# Designing a minibinder against a Proteus mirabilis DUF3883 protein

The starting design is an 86-residue minibinder that lays a helix and two strands against its target, a DUF3883 domain-containing protein from Proteus mirabilis. Every structure and binding outcome here comes from computation, not experiment.

Target sequence: MDTSSNSPYDLECHKNNTFRRVEVKGTTTEGDAVYVTRNEVLSAHSAECETDLYIVNNIDIFLQKDGNYYANGGLVNIIKNWKPEEKCLEATVYRYHLSKR

Starting binder: MKTLTFRGFTLTLDRNDDGSYDVDIKDKDGEVVARLKLTPFGDEDDYEDDDVFGYYVSSASLFFSNNERAIFASIIASAVVLIEFR

Predicted complex (target, then binder):
């Protein structure tokens, strides 16, 4: 059922001989955007496997007197068969290869 | 009853009569570290695609020692996967 990958948030799920990938993203309370990598966008467009996007927000985290952090609440919105549109994407991070100068 | 293992946690799903789900989360030693109640919203079964659906969550966690928001989000998402792929 669950096949872990290098990403802690990527899941491959099997049901009725159908493979689906689940991509998980958290948001902050200040934004309506999630951060995705170029590889995640390419994977979501793959014809081999449909990707669902799970957006998790509204988790309240507080410090208890016992020194542990406790989490409460949460909201999960699901975008099935997520195909990220170019108009909704904006590049934010580049890798600069020093050895290719 | 369905189970899922994620990062050493074991998640166990039970469905309630009101359509909500209870998920117990155990660590690798078998200790319950959280219990989630997930309540679906939106209508996937409106015989067509549903643009807005998901789950409301209530939870408690006793083992949350540093920057755990991403881990906690992953645990919640895993519980939803357990429900959706049950």
């Amino acid at each position: 059922m669950d096949t872990s990958s290098n990403s802690p948030y990527d899941l491959e799920c099997h049901k009725n001989n159908t493979f689906r990938r689940v991509e998980v993203k958290g948001t902050t309370t200040e934004g309506d955007a999630v951060y995705v990598t170029r590889n995640e966008v390419l994977s979501a467009h793959s014809a081999e496997c449909e990707t669902d996007l799970y957006i998790v927000n509204n988790i309240d985290i507080f410090l208890q007197k016992d020194g542990n952090y406790y989490a409460n609440g949460g909201l999960v919105n699901i975008i099935k068969n997520w195909k990220p549109e170019e108009k909704c994407l904006e590049a934010t991070v580049y890798r600069y290869h020093l050895s290719k100068r | 009853m369905k189970t899922l293992t994620f990062r050493g946690f074991t998640l166990t799903l039970d469905r309630n009569d009101d359509g909500s789900y209870d998920v117990d989360i155990k660590d690798k030693d078998g200790e319950v570290v959280a219990r989630l109640k997930l309540t679906p919203f939106g209508d996937e079964d409106d015989y067509e695609d549903d643009d807005v659906f998901g789950y409301y969550v209530s939870s408690a966690s006793l083992f949350f020692s540093n920057n755990e928001r991403a881990i906690f989000a992953s645990i919640i998402a895993s519980a939803v996967v357990l429900i959706e792929f049950r």

Binder residues Phe53, Tyr55 and Val57 form backbone hydrogen bonds with target Ile78, Val76 and Gly74, and binder Phe64 pairs likewise with target Tyr69. Along the binder's helix, Phe72, Ala73, Ile76, Ala77, Val80 and Val81 cover a largely hydrophobic target surface that includes Val22, Val24, Tyr54, Val56 and Ile59. Binder Glu44 and Glu84 form salt bridges with target Lys80.

Each trial mutates the working design, the best binder so far, and is compared with it. Residues belong to the binder unless marked as the target's.

## Trial 1: A60V and S74V

Loop residue Ala60 grazes target Ala71, and helix residue Ser74 rests on target Tyr9. Is the variant with valine at both predicted to bind less well?

Result: Yes, less well. The valines contact those same partners, but Phe53 loses its packing and Arg69 its hydrogen bond to target Ile59. The added bulk may disturb how the binder sits.

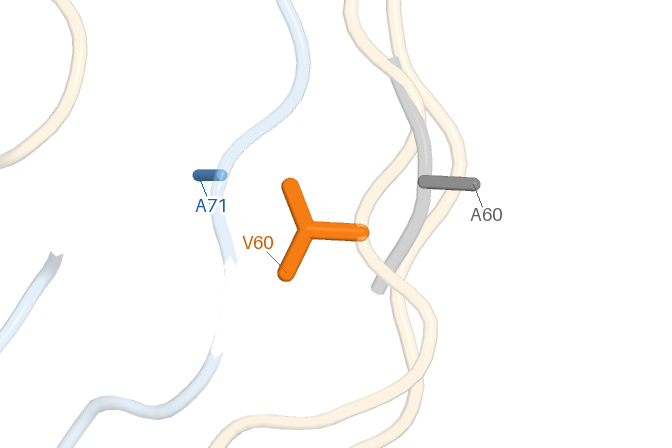
A60V beside target Ala71, with the old side chain gray, the new one orange and the target blue. Each close-up shows one of several predicted models, with close polar atoms joined by dashes; some don't hold up in repeat predictions, and the text doesn't count them.

## Trial 2: E44N and V57R

Loop residue Glu44 pairs with target Lys80, while strand residue Val57 packs against and hydrogen-bonds to target Gly74. Is this a worse binder in the model after E44N and V57R?

Result: Yes, far worse. No reliable binding arrangement emerges. Removing the salt bridge or crowding the paired strand with a long, charged side chain could each be responsible.

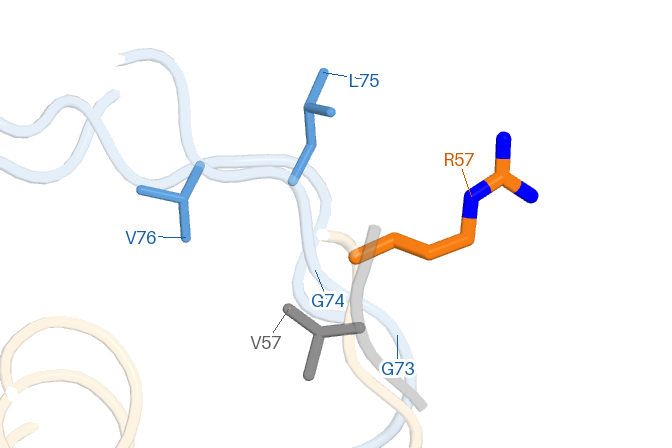
V57R laid onto the earlier pose, near target Gly74 and Leu75.

## Trial 3: L4F and F85Y

Strand residue Leu4 has no consistent target contact. Phe85, at the helix end, lies against target Cys13, Arg20 and Val22. After L4F and F85Y, is the binder expected to bind more or less avidly?

Result: Less avidly, the prediction suggests, and its placement becomes uncertain. The larger residue 4 might strain the fold, or the tyrosine hydroxyl might fit poorly.

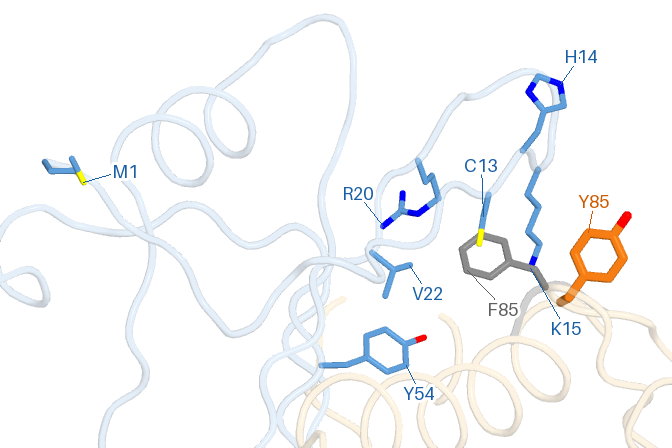
F85Y near target Cys13, Arg20 and Val22.

## Trial 4: F85Q

The same Phe85 ring, against target Cys13, Arg20 and Val22, now gives way to a flexible amide. Does F85Q give better predicted affinity?

Result: Yes, better, and F85Q joins the working design. Gln85 still touches target Cys13 and hydrogen-bonds to the backbone of target His14. Val81 also reaches target Cys13, though some contacts elsewhere lapse. This edge of the site seems to suit a polar group that can bend toward the backbone.

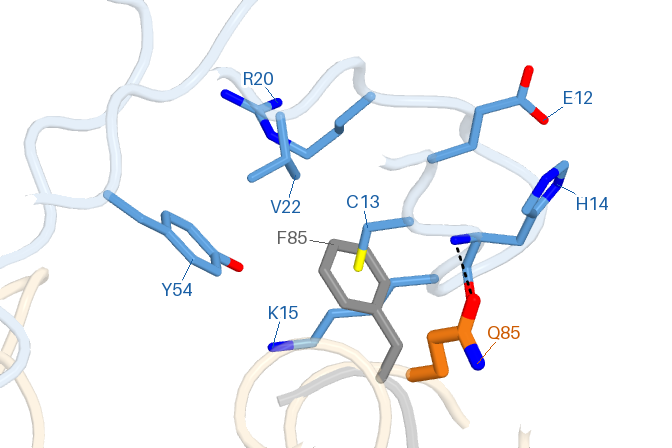
F85Q near target Cys13 and His14.

## Trial 5: F64I and V80L

Strand residue Phe64 pairs with the backbone of target Tyr69, and helix residue Val80 sits on target Tyr54 and Val76. Is the F64I, V80L variant predicted to bind less well?

Result: Yes, much less well. Ile64 keeps the pairing and packs against target Ile61 and Tyr69 through Ala71, while Leu80 retains valine's partners. However, Ile76 leaves target Val56 and Val81 leaves target Tyr54, suggesting that one or both mutations unseat the helix.

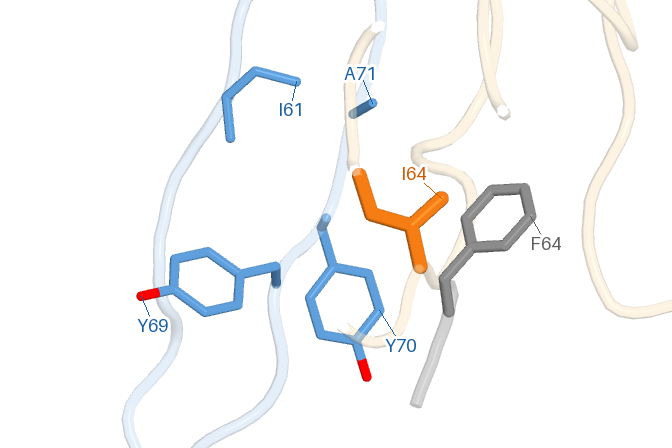
F64I near target Ile61, Tyr69, Tyr70 and Ala71.

## Trial 6: Y56R and F72Y

Strand residue Tyr56 leans on target Leu75, and helix residue Phe72 on target Ile59 and Ala71. Do Y56R and F72Y make this a worse binder in the model?

Result: No, a better one, and both are kept. Arg56 still contacts target Leu75, although Phe41 no longer does. Tyr72 preserves the ring's contacts, adds target Asn72 and hydrogen-bonds to the backbone of target Gly73. That bond plausibly helps, but Arg56 may contribute too.

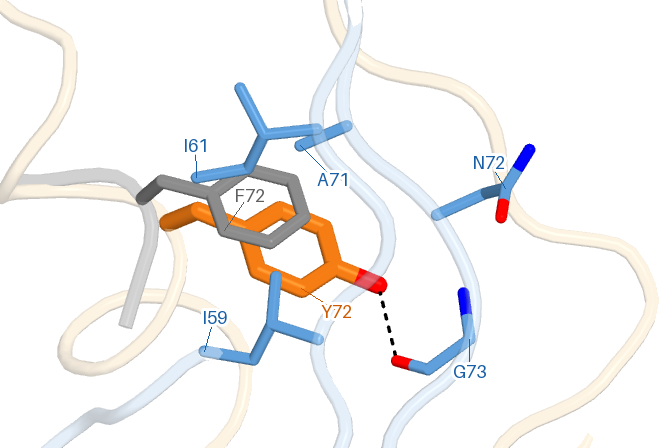
F72Y near target Ile59, Ala71, Asn72 and Gly73.

## Trial 7: V80A

Val80, on target Tyr54 and Val76, shrinks to alanine. Is the binder expected to bind more or less avidly?

Result: Apparently neither; predicted binding is about the same, so Val80 stays. Ala80 reaches the same partners while neighbouring contacts adjust. Alanine's preference for helices may offset its smaller surface.

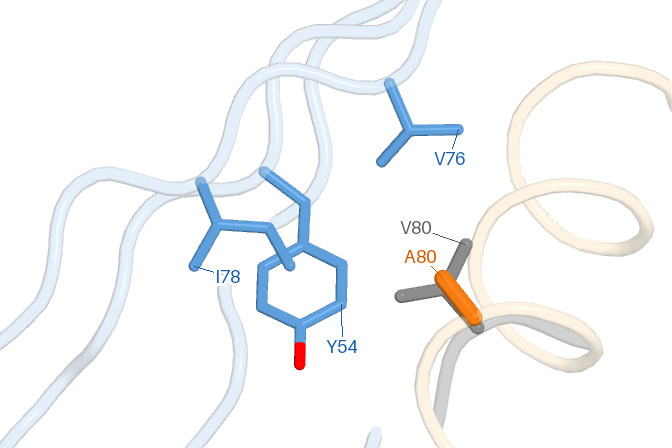
V80A near target Tyr54, Val76 and Ile78.

## Trial 8: F63L and S78L

Strand residue Phe63 lies against target Tyr70, and helix residue Ser78 just brushes target Leu11. Does leucine at both give better predicted affinity?

Result: No, far poorer. Leu63 contacts target Asn68 and Tyr70. Leu78 meets target Leu11, but Val81 loses that partner and Gln85 stops packing against target His14. Losing the aromatic ring or crowding the helix could explain the drop.

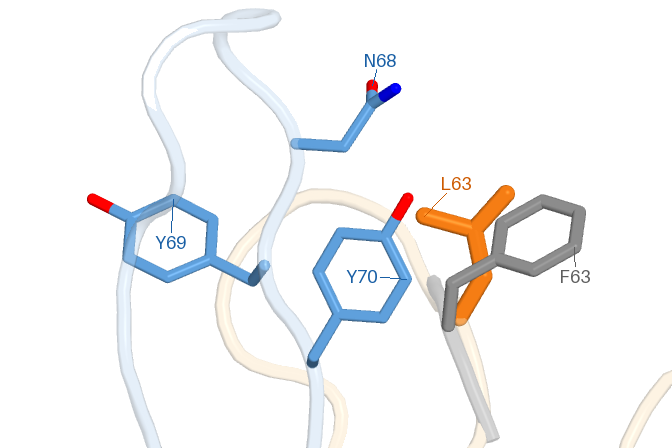
F63L near target Asn68, Tyr69 and Tyr70.

## Trial 9: V52S

Loop residue Val52 only skims target Asn77. Is the more polar V52S variant predicted to bind less well?

Result: No, about as well, and the working design is unchanged. Serine skims the same residue, so neither short side chain seems to contribute much.

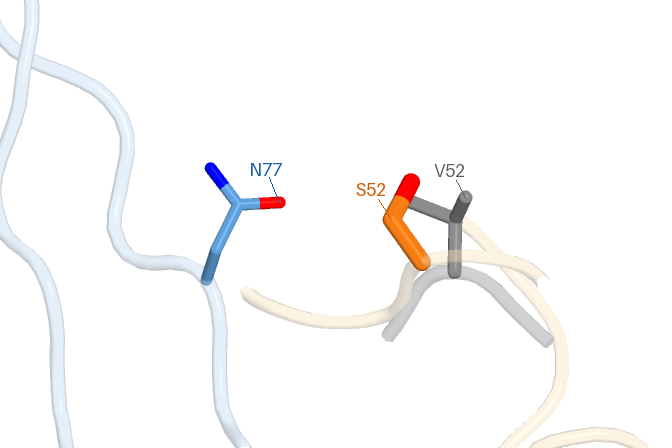
V52S beside target Asn77.

## Trial 10: R69K

Arg69, early in the helix, rests on target Ile61 and Tyr69. Is this a worse binder in the model after R69K?

Result: No, about the same, so Arg69 stays. Lys69 keeps target Ile61 and exchanges target Tyr69 for target Gly26 and Thr27. One long, positive side chain apparently substitutes for another.

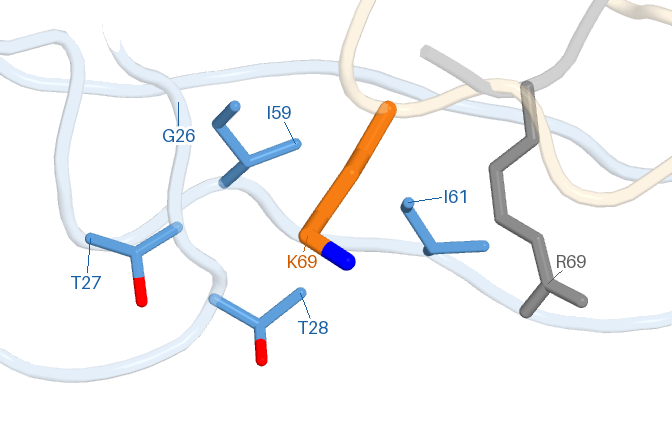
R69K near target Gly26, Thr27 and Ile61, with the old binder overlaid on the new pose.

## Trial 11: V52R and I76A

Val52 lightly touches target Asn77, and helix residue Ile76 presses on target Val56. After V52R and I76A, is the binder expected to bind more or less avidly?

Result: More avidly, the prediction suggests, and both mutations are carried forward. Arg52 lies along target Asn77 and hydrogen-bonds to the backbone of target Glu30 and Gly31. Ala76 only grazes target Val56 and Val76, while Phe41 gains target Leu75 and Asn77. Arginine's reach, which valine and serine lack, probably helps, though the smaller Ala76 may also ease the fit.

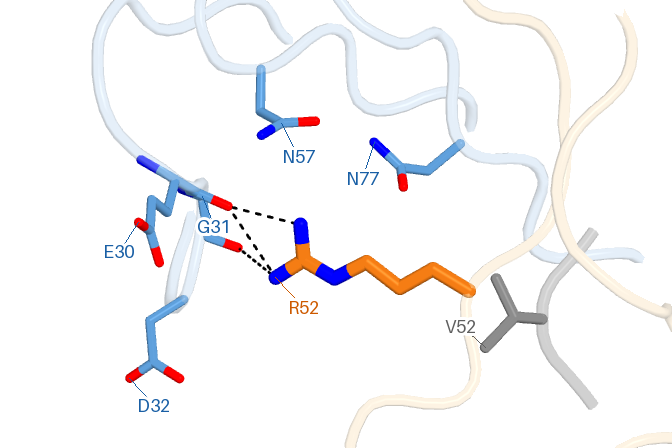
V52R near target Glu30, Gly31 and Asn77.

## Trial 12: N67L and E68S

Asn67 and Glu68, in the loop before the helix, make no lasting target contact. Do N67L and E68S give better predicted affinity?

Result: No, much poorer. Leu67 finds target Tyr69 and Ser68 stays free, but distant Gln85 loses its hold on target Cys13 and His14. This loop may help position the whole helix.

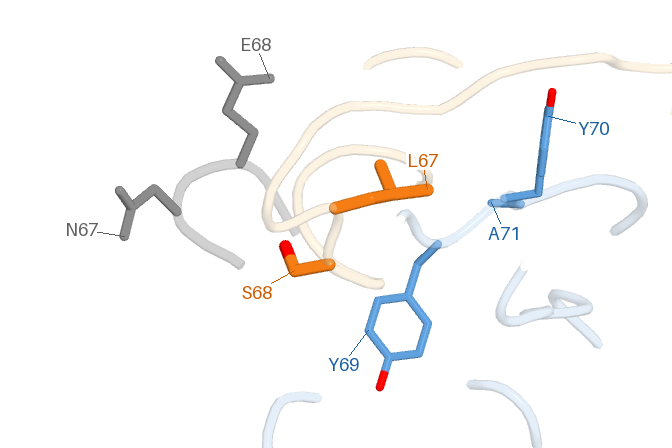
N67L and E68S near target Tyr69, with the old binder overlaid on the new pose.

## Trial 13: S74G

Helix residue Ser74 now only brushes target Leu11 and Val24. Is the S74G variant predicted to bind less well?

Result: Yes, far less well. The binder adopts a different pose, with Gly74 faintly touching target Val24, Gly26 and Ile59. Glycine's flexibility may destabilize the helix that presents the hydrophobic face.

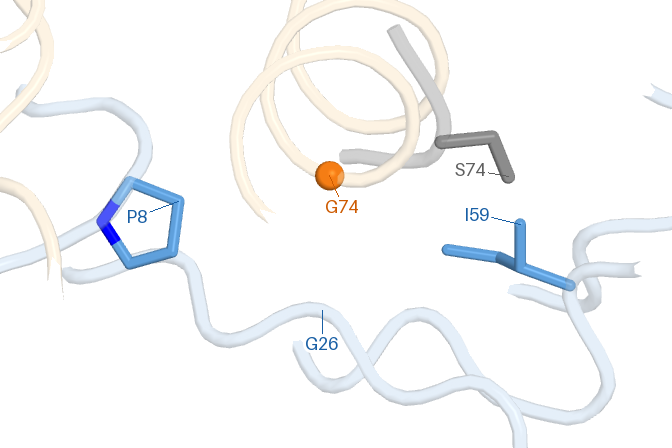
S74G near target Gly26 and Ile59, with the old binder overlaid on the new pose.

## Trial 14: S74G and V81L

Ser74 skims target Leu11 and Val24, while Val81 nestles among target Leu11, Cys13, Val22 and Tyr54. Is this a worse binder in the model when V81L accompanies S74G?

Result: Yes, far worse. The binder again sits differently, and neither new residue holds a target contact. S74G alone produces a large loss, so leucine offers no rescue, but its own effect is unknown.

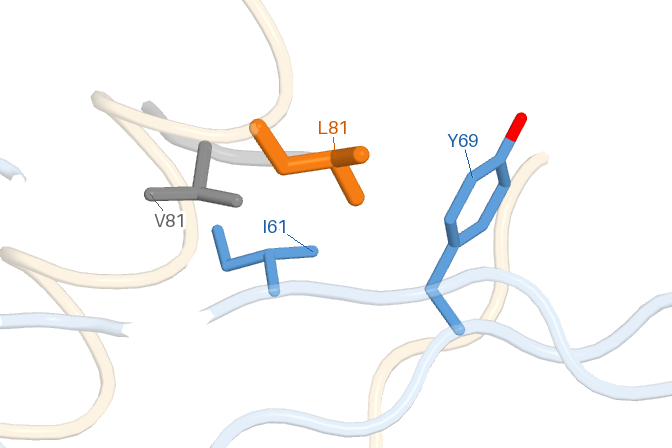
V81L with target Ile61 and Tyr69, the old binder overlaid on the new pose.

## Trial 15: S78Y

Ser78, at the fringe of target Leu11, becomes a bulky tyrosine. Is the binder expected to bind more or less avidly?

Result: Apparently neither; computed binding looks unchanged, and Ser78 stays. Tyr78 finds no stable partner. Gains elsewhere, including a salt bridge from Glu84 to target Lys80, may balance losses such as Val81's contact with target Leu11.

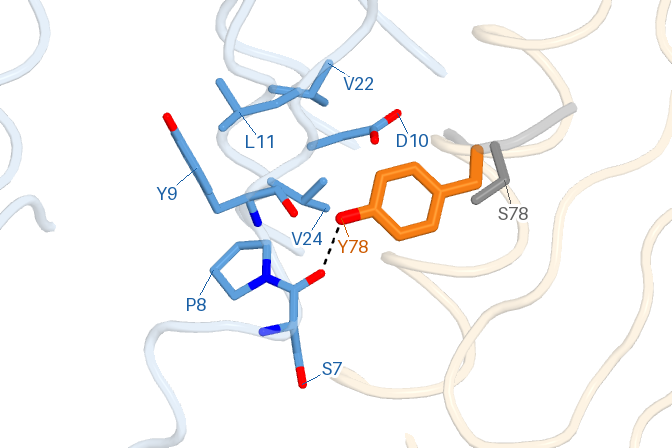
S78Y with target Tyr9, Leu11 and Val24.

## Trial 16: Y72R and A77R

Tyr72 contacts target Ile59 and Ala71 through Gly73, and Ala77 fits against target Val24 and Tyr54. Does arginine at both helix positions give better predicted affinity?

Result: No, far poorer. The binder takes another pose in which neither arginine engages the target. Long, charged side chains probably cannot be buried on this hydrophobic surface, though the two effects are not separated.

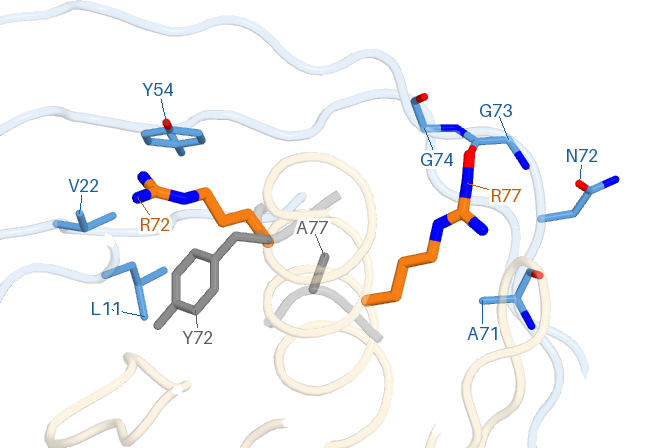
Y72R and A77R with target Tyr54, Ala71 and Gly73, the old binder overlaid on the new pose.

## Trial 17: F53L and N66E

Phe53 both packs against target Ile78 and pairs with its backbone. Asn66, in another loop, grazes target Tyr69. Is the F53L, N66E variant predicted to bind less well?

Result: Yes, much less well. The binder shifts, leaving Leu53 only brushing target Val93 and Glu66 brushing target Lys80, and Glu44's salt bridge breaks. The ring may secure the end of the strand pairing, although the new charge could also drive the shift.

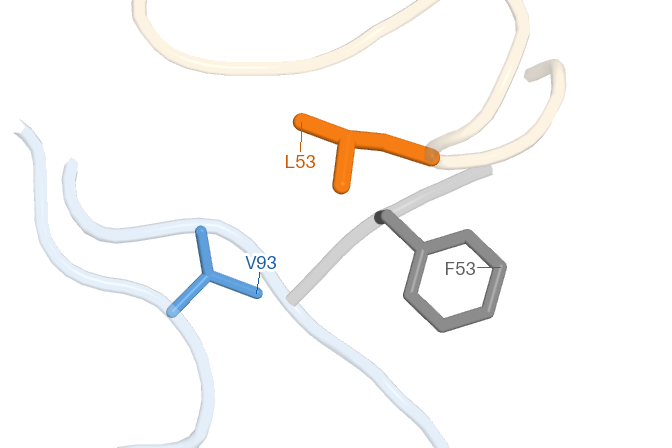
F53L near target Val93, with the old binder overlaid on the new pose.

## Trial 18: D51N

Loop residue Asp51 has no regular partner on the target. Is this a worse binder in the model once D51N removes its charge?

Result: No, about the same, and Asp51 stays. Asn51 is equally unengaged, so this charge appears to matter little.

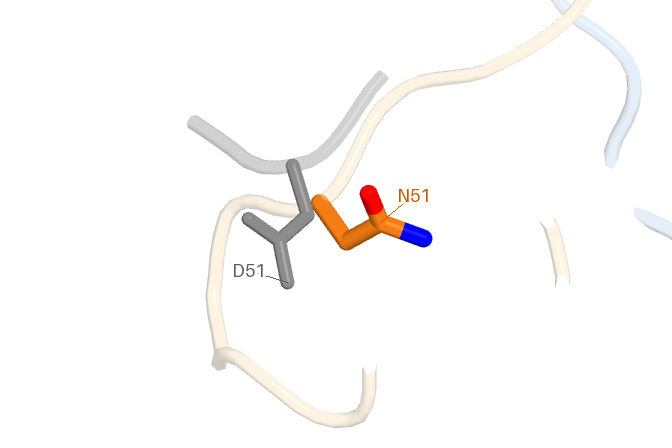
D51N, with no target residue close enough to draw.

## Trial 19: R69L

In the current working design, Arg69 holds no persistent target contact. After R69L, is the binder expected to bind more or less avidly?

Result: Far less avidly, the prediction suggests, and the binder cannot be placed reliably. Contacts do not explain this. Since lysine is tolerated, a positive or polar side chain may support the binder's own structure here.

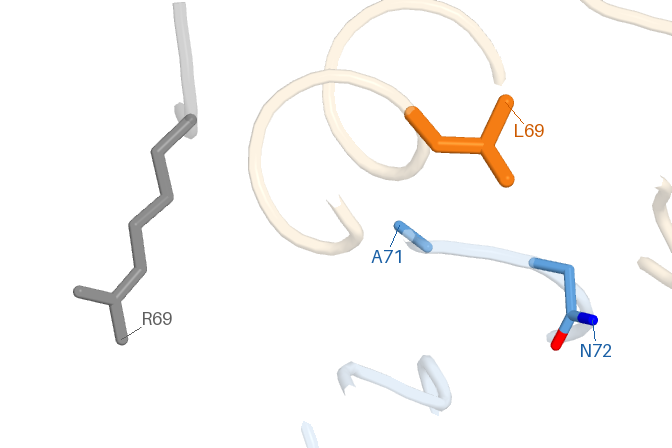
R69L laid onto the earlier pose, with target Ala71 and Asn72.

## What this target wants from a binder

The best design carries V52R, Y56R, F72Y, I76A and F85Q. It is predicted to bind far better than the start, with a confidently modelled interface.

Final binder: MKTLTFRGFTLTLDRNDDGSYDVDIKDKDGEVVARLKLTPFGDEDDYEDDDRFGYRVSSASLFFSNNERAIYASIAASAVVLIEQR

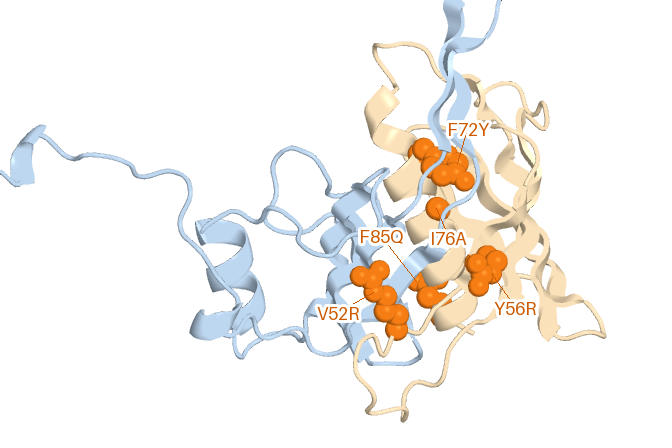
The final complex, with the target pale blue, the binder pale orange and side chains that differ from the start as orange spheres.

The predictions favor backbone pairing along two stretches: Phe53, Tyr55 and Val57 with target Ile78, Val76 and Gly74, and Leu62 and Phe64 with target Ala71 and Tyr69. Phe41 adds packing, and Glu44 answers the charge of target Lys80. On the helix, compact nonpolar residues at 73, 77, 80 and 81 cover the hydrophobic surface, with valine or alanine serving at 80.

Around that core, the predictions favor polar side chains that reach the target's backbone: Arg52, Tyr72 and Gln85. Only Gln85 is tested alone, as the others arrive with Ala76 and Arg56, respectively.

They disfavor glycine at 74 and leucine at 69, even though the residues replaced make little contact. Paired mutations also argue, less specifically, against replacing the phenylalanines at 53, 63 and 64, putting arginine at 57, 72 or 77, or altering the loop before the helix. A new hydrophobic contact appears to be worth little if it unseats the rest of the interface.